Client: How does a small protein grip an exposed strand edge, where backbone groups need hydrogen bonds and greasy side chains lie next to charged ones? That is the problem on this thioesterase domain-containing protein from Bacteroidales.

Target sequence: MEIKPETFKATLPVQIRFNDIDALGHINNNVYFSFFDLGKTNYFEVIKPASVSWIEGMIVLAHIDVDFFSPIYYKEKIVVDTKITKLGDKSGVFLQQIRSVKNDEVKCRCESVFVTYDADTQSSMRIPDVWRSVISKYEGVEL

Starting 78-residue minibinder: GRLTYSDIERLAADKVRREYPDIPYDEMEIFIQPAGVSRDGRRRTFFVTVNLYLYDRRGLVLRAVELYLFPFVDDDDQ

Here is the predicted structure of the unmutated complex.
Amino acid sequence: MEIKPETFKATLPVQIRFNDIDALGHINNNVYFSFFDLGKTNYFEVIKPASVSWIEGMIVLAHIDVDFFSPIYYKEKIVVDTKITKLGDKSGVFLQQIRSVKNDEVKCRCESVFVTYDADTQSSMRIPDVWRSVISKYEGVEL
Amino acid sequence: GRLTYSDIERLAADKVRREYPDIPYDEMEIFIQPAGVSRDGRRRTFFVTVNLYLYDRRGLVLRAVELYLFPFVDDDDQ
């Protein structure tokens, strides 16, 4: 299987715990989702300027789509790579992967669609201009 | 009518098959969470999450898709 190369700027080391693995020594599927969530949280912390406040609950996920290429074993040193590849009017796309540090092997790749959400009106909202600017500047492309 | 959790599960599966016919899967897993009830108690809202898993010959996951169905509404008006 040929895995398309992707370049990422945001990288987060994550720790595999004994209870994260099944009887065969493979990471449980739900643990992958947790790692991707940590990557998203880290992404926003890395890119936010000091003058910008992120509002908790302002992003909701529409769906998450994970392709698994090889299992992750206990004691493997892994990172979560995260970037945003697309911004629409009210939505965007994260591209993420879990990568083994030792050999740069991509273990799985995840695409998730998010929607910006206004909790006060309980409806989707346009991505704020400051967010669009910060994300596009970080990624080095106009999104 | 008043929907049972079994009814909601069936309706959610039908909705996913209709709206996402191109997602291959071997296993569908459905989670139903009560999300709210109207002031008069006649309208119930549920968050429904549907997971679709595709496995290889060894039983290892090849692909997982998680879908969020917002909001699933049961209206007791009928």

Consultant: The starting design lays its third strand along that edge, pairing backbone to backbone with the target's Ala62, Ile64, Val66 and Phe68. None of these binders has been made or assayed, so every structure and outcome is a prediction.

Client: The binder's Arg63 forms a salt bridge with the target's Asp65. What about arginine 63 to tyrosine?

Consultant: Predicted affinity falls, and the parent, the best design so far, stays. No reliable pose emerges, perhaps because neutral tyrosine cannot replace the charge pairing.

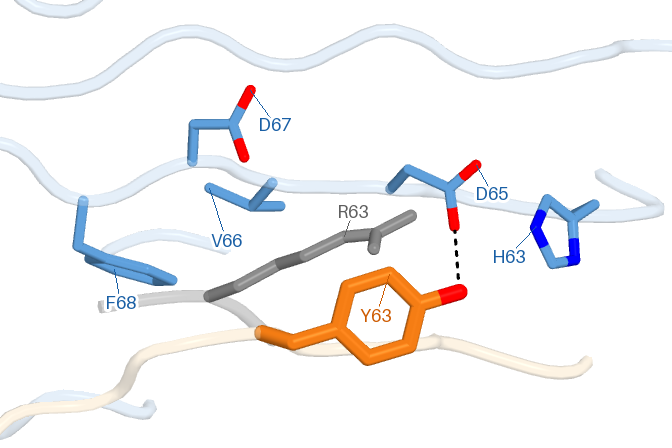
Arginine 63 to tyrosine near the target's Asp65 and Asp67, with the old side chain gray, the new one orange and target residues blue. Dashes in these pictures mark polar contacts in a single prediction; only those that persist from model to model count as bonds in the text.

Client: And valine 61 to glutamate? That binder loop residue rests against the target's Asn29 and Phe68.

Consultant: This candidate scores below the parent, and its placement is uncertain. A carboxylate is probably costly to bury beside an aromatic ring.

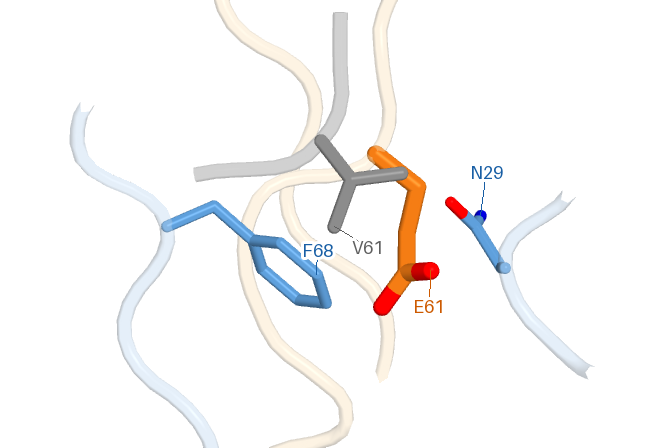
Valine 61 to glutamate, overlaid on the parent's pose, with the target's Asn29 and Phe68.

Client: The binder's Tyr20, in a loop, makes no lasting target contact. What does tyrosine 20 to phenylalanine do?

Consultant: Predicted affinity is about level, so tyrosine stays. Phenylalanine finds no steady partner either, suggesting the hydroxyl matters little in this parent.

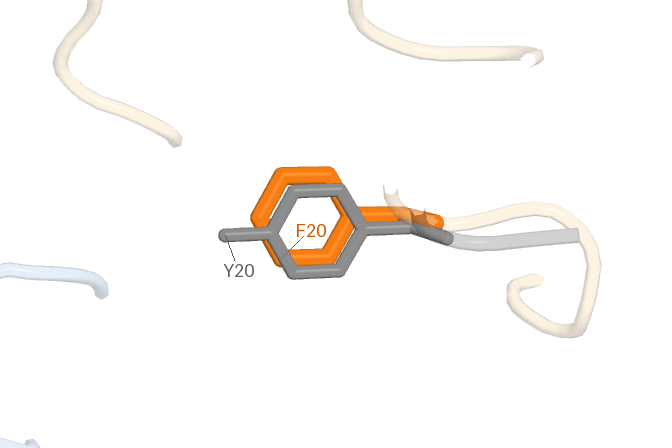
Tyrosine 20 to phenylalanine, with no target residue near enough to show.

Client: Back on the pairing strand, the binder's Leu67 leans on the target's His63. How does leucine 67 to arginine fare?

Consultant: It is predicted to bind more tightly and becomes the parent. Arginine keeps the His63 contact, hydrogen-bonds to the backbone of the target's Ile64 and forms a salt bridge with its Asp65. The long stem likely stands in for leucine while the charged tip reaches the acid.

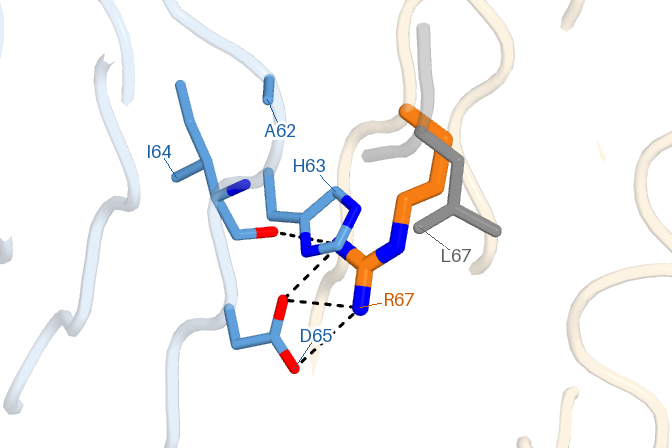
Leucine 67 to arginine beside the target's His63, Ile64 and Asp65.

Client: The binder's Arg63 now pairs with both Asp65 and Asp67 of the target. What about arginine 63 to valine?

Consultant: That is expected to hurt badly, and no pose is dependable. Valine suits strands, but like tyrosine it offers these acids no positive charge, the likely problem.

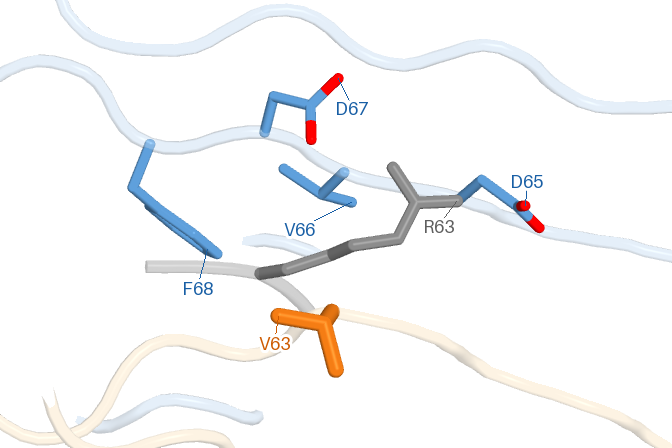
Arginine 63 to valine, overlaid on the parent's pose, with the target's Asp65 and Asp67.

Client: The binder's Leu62 makes a backbone hydrogen bond with the target's Phe68. And leucine 62 to alanine?

Consultant: Predicted affinity falls sharply, with no trustworthy pose. Alanine has the same backbone groups, so the contacts don't explain it. Leucine may help hold the binder's strand in shape.

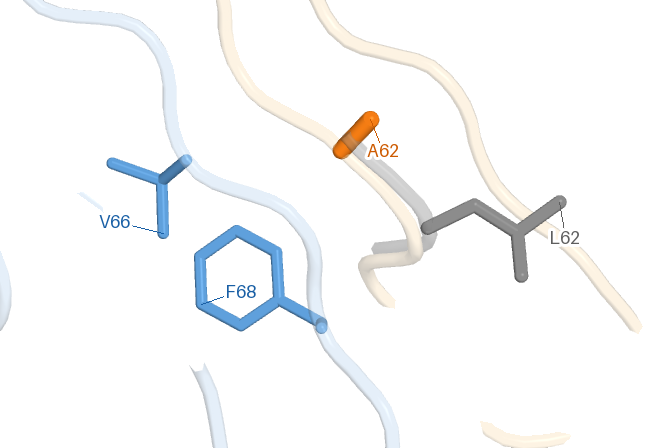
Leucine 62 to alanine, overlaid on the parent's pose, with the target's Val66 and Phe68.

Client: On the binder's second strand, Asn51 only grazes the target's Phe33. What happens with asparagine 51 to aspartate?

Consultant: It scores far below the parent and has no convincing placement. So light a contact hardly accounts for that, though a negative charge beside the ring may be unwelcome.

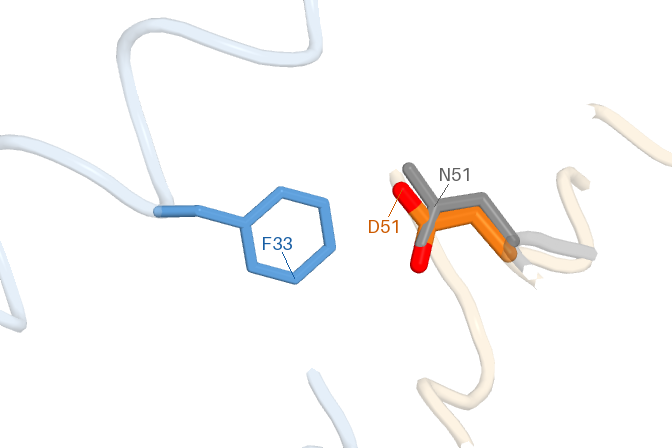
Asparagine 51 to aspartate, overlaid on the parent's pose, with the target's Phe33.

Client: Take leucine 60 to tyrosine together with valine 61 to leucine. In this binder loop, Leu60 touches the target's His26, and Val61 its Phe68.

Consultant: Predicted affinity rises, and both swaps carry forward. Tyr60 lies against the target's His26 and Pro71, while the binder's Leu61 reaches its Asn29, Tyr32 and Phe68. The larger side chains probably cover this ring-rich patch better, though neither can be credited alone.

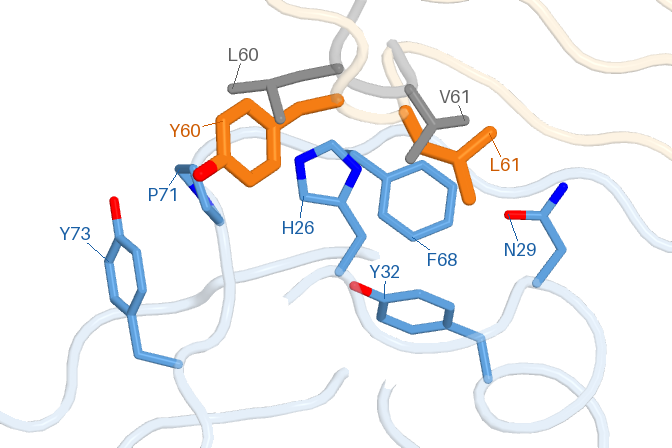
Leucine 60 to tyrosine and valine 61 to leucine among the target's His26, Asn29, Tyr32, Phe68 and Pro71.

Client: What about tyrosine 20 to arginine with glycine 59 to threonine? The binder's Tyr20 now touches and hydrogen-bonds to the target's His63, and Gly59 brushes its His26.

Consultant: The candidate is predicted to bind much more weakly. Arg20 scarcely reaches His63, Thr59 has no steady partner, and the binder shifts, losing contacts with the target's Asn29 and His26. Losing either the ring or glycine's flexibility could be responsible.

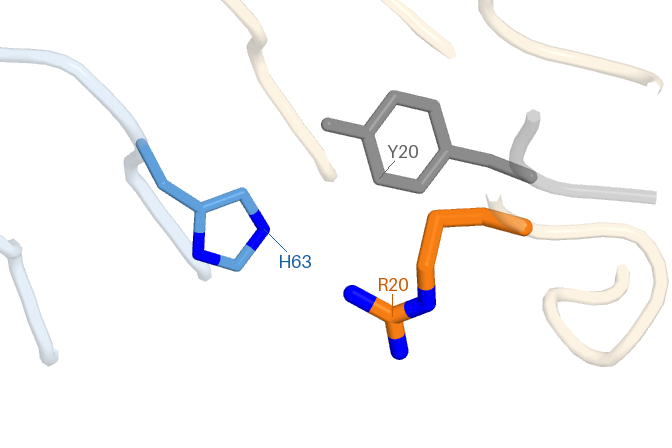
Tyrosine 20 to arginine beside the target's His63.

Client: The binder's Glu66 sits against the target's Phe33 and Ile64, and pairs with the latter's backbone. And glutamate 66 to leucine?

Consultant: That is expected to help, giving a new parent. Leucine keeps those same contacts, so the gain likely comes from putting hydrocarbon instead of charge between greasy neighbours. The binder's arginines also rearrange, with Arg63 releasing the target's Asp67.

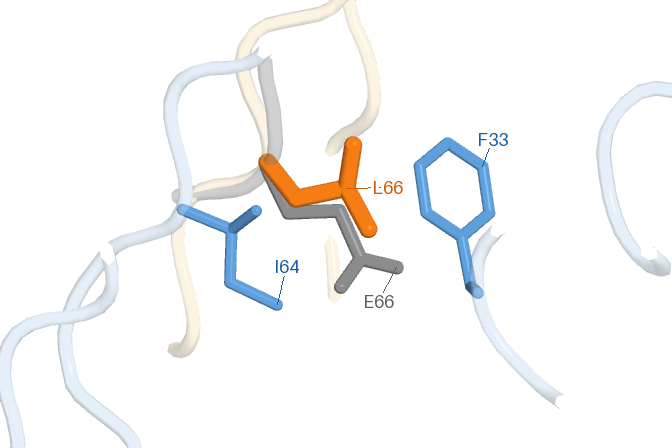
Glutamate 66 to leucine against the target's Phe33 and Ile64.

Client: The binder's Tyr68 covers the target's Leu61, Ala62 and Ile64, with a backbone hydrogen bond to Ala62. What does tyrosine 68 to methionine do?

Consultant: Predicted affinity falls steeply. Methionine only skims the target's Ala62 and His63, and the backbone bond is gone. A flexible side chain may anchor this end of the strand poorly.

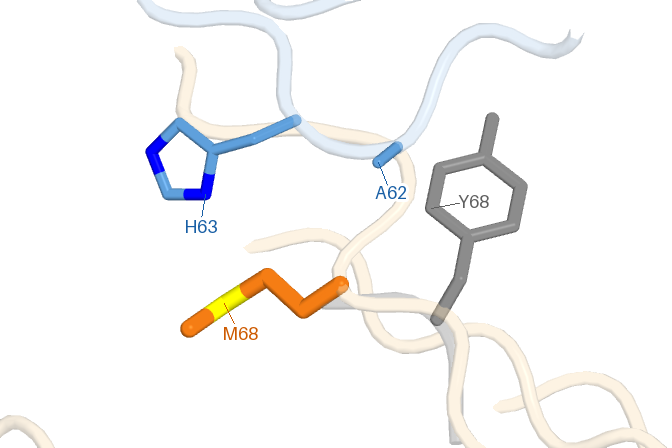
Tyrosine 68 to methionine, with the parent overlaid on the new pose, near the target's Ala62 and His63.

Client: With the same starting contacts, what about tyrosine 68 to phenylalanine?

Consultant: It scores about even with the parent, which stays. Phenylalanine preserves the packing and the backbone bond, so the hydroxyl seems dispensable.

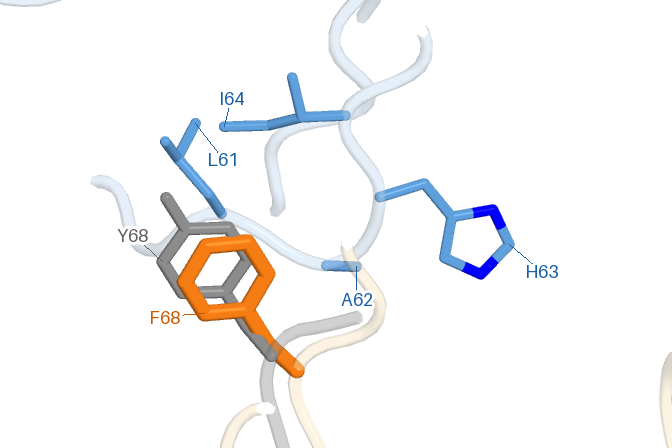
Tyrosine 68 to phenylalanine beside the target's Leu61, Ala62 and Ile64.

Client: And valine 65 to asparagine with tyrosine 68 to valine? The binder's Val65 lightly touches the target's His63, Ile64 and Asp65, while Tyr68 sits as before.

Consultant: This pair is predicted to bind more tightly, and both join the parent. Asn65 hydrogen-bonds to the target's Asp65. Val68 gives up Ile64 but still touches the target's Leu61 and Ala62 and keeps the backbone bond. The binder's Arg63 switches to the target's Asp67, and Arg67 pairs with Asp65. Either swap could drive the gain, but a ring at 68 appears unnecessary, perhaps because branched valine also favors a strand.

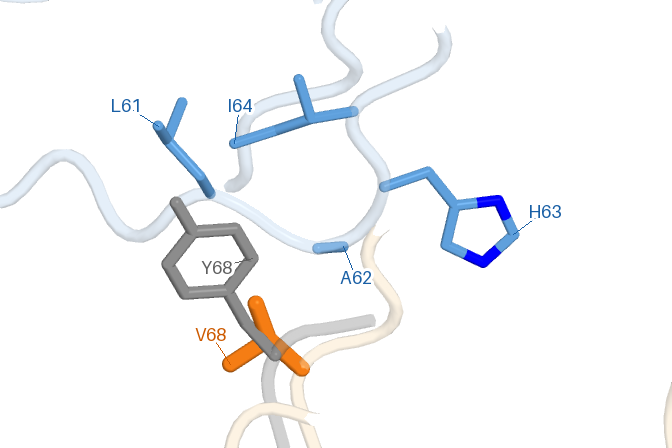
Tyrosine 68 to valine beside the target's Leu61, Ala62 and Ile64.

Client: Besides that salt bridge, the binder's Arg67 rests on the target's His63. How does arginine 67 to valine fare?

Consultant: It is expected to hurt. Valine still touches His63 but cannot pair with Asp65, and the binder's Tyr20 and Asn65 lose their hydrogen bonds. As with leucine here, packing alone seems to offer less than packing plus charge.

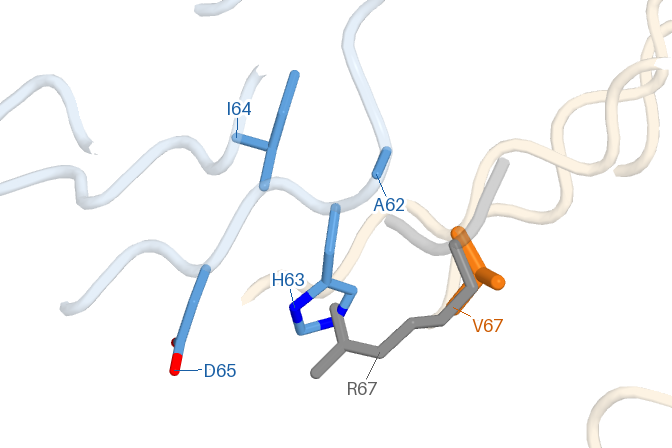
Arginine 67 to valine near the target's His63 and Asp65.

Client: Consider arginine 63 to tryptophan with leucine 66 to methionine. The binder's Arg63 pairs with the target's Asp67, and Leu66 contacts its Phe33 and Ile64.

Consultant: The candidate scores well below the parent. Trp63 touches and hydrogen-bonds to the target's Asp65, but the salt bridge is lost. Met66 trades Phe33 for the target's Leu61 while keeping Ile64. The missing charge would fit the other results at 63, though methionine may share the blame.

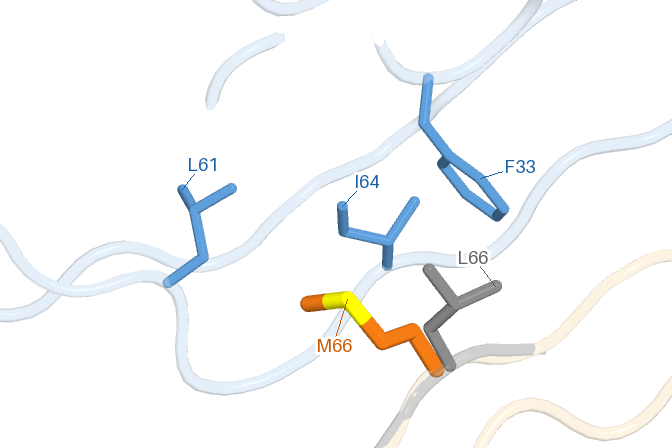
Leucine 66 to methionine among the target's Phe33, Leu61 and Ile64.

Client: The binder's Tyr53, on the second strand, lies against the target's helical Asn29 and Phe33. What about tyrosine 53 to aspartate?

Consultant: Predicted affinity falls a long way, and the pose becomes unreliable. Short, charged aspartate probably cannot replace a broad ring against the helix.

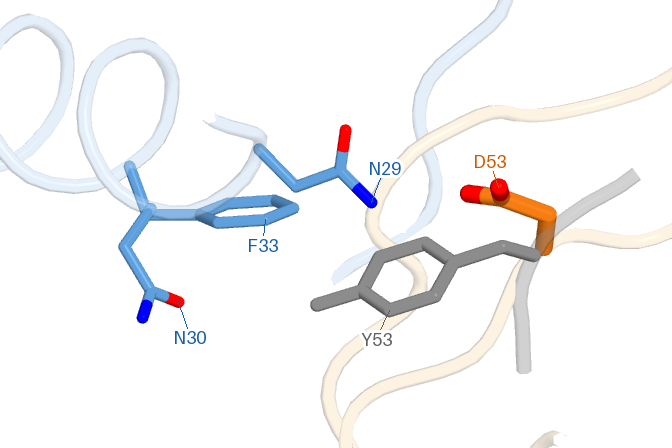
Tyrosine 53 to aspartate, overlaid on the parent's pose, with the target's Asn29 and Phe33.

Client: On the binder's first strand, Phe31 has no persistent target contact. And phenylalanine 31 to tyrosine?

Consultant: Predicted affinity is essentially unchanged, and the parent stays. Tyrosine makes no steady contact either, so its hydroxyl apparently adds little.

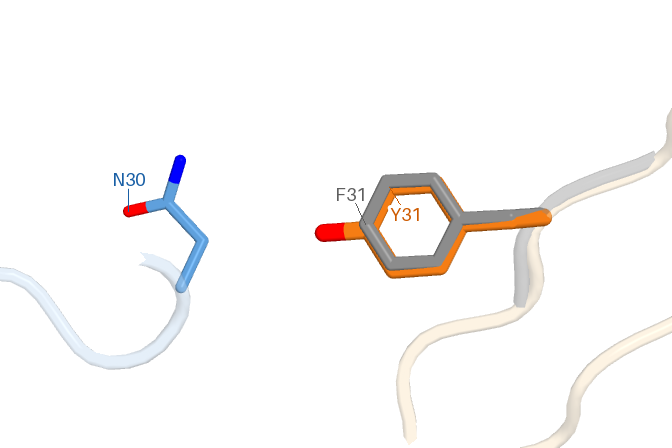
Phenylalanine 31 to tyrosine near the target's Asn30.

Client: Which design comes out best overall?

Consultant: The one carrying Tyr60, Leu61, Asn65, Leu66, Arg67 and Val68. It is predicted to bind far more tightly than the start, with a confidently modelled interface.

Its sequence: GRLTYSDIERLAADKVRREYPDIPYDEMEIFIQPAGVSRDGRRRTFFVTVNLYLYDRRGYLLRANLRVLFPFVDDDDQ

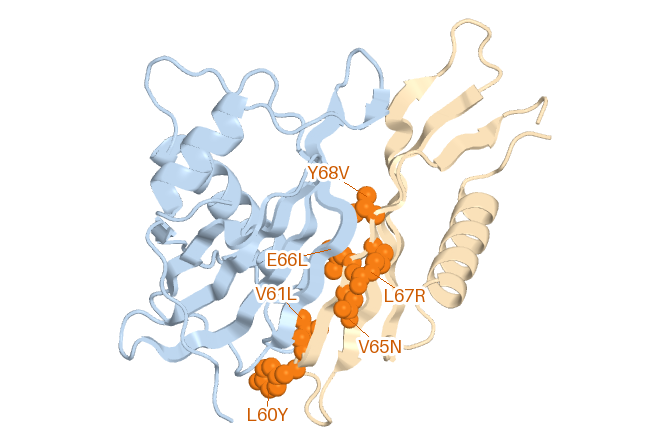
The final complex, with the target pale blue, the binder pale orange and side chains that differ from the start as orange spheres.

Client: So what does this target want from a binder?

Consultant: The predictions favor a strand paired to its edge through binder positions 62, 64, 66 and 68, with different chemistry on either face. Toward the target's Asp65 and Asp67, they favor arginines at 63 and 67, with Asn65 hydrogen-bonding between them. Toward the greasy surface, they favor leucine at 66 and an aromatic ring at 68, or valine there when accompanied by Asn65. The binder's Tyr53, Tyr60 and Leu61 cover the target's helix and nearby rings, and Leu62 appears worth keeping despite its backbone-only contact.

They argue against acids at binder positions 51, 53, 61 and 66, neutral replacements for either arginine, alanine at 62, methionine at 68, and combining Arg20 with Thr59.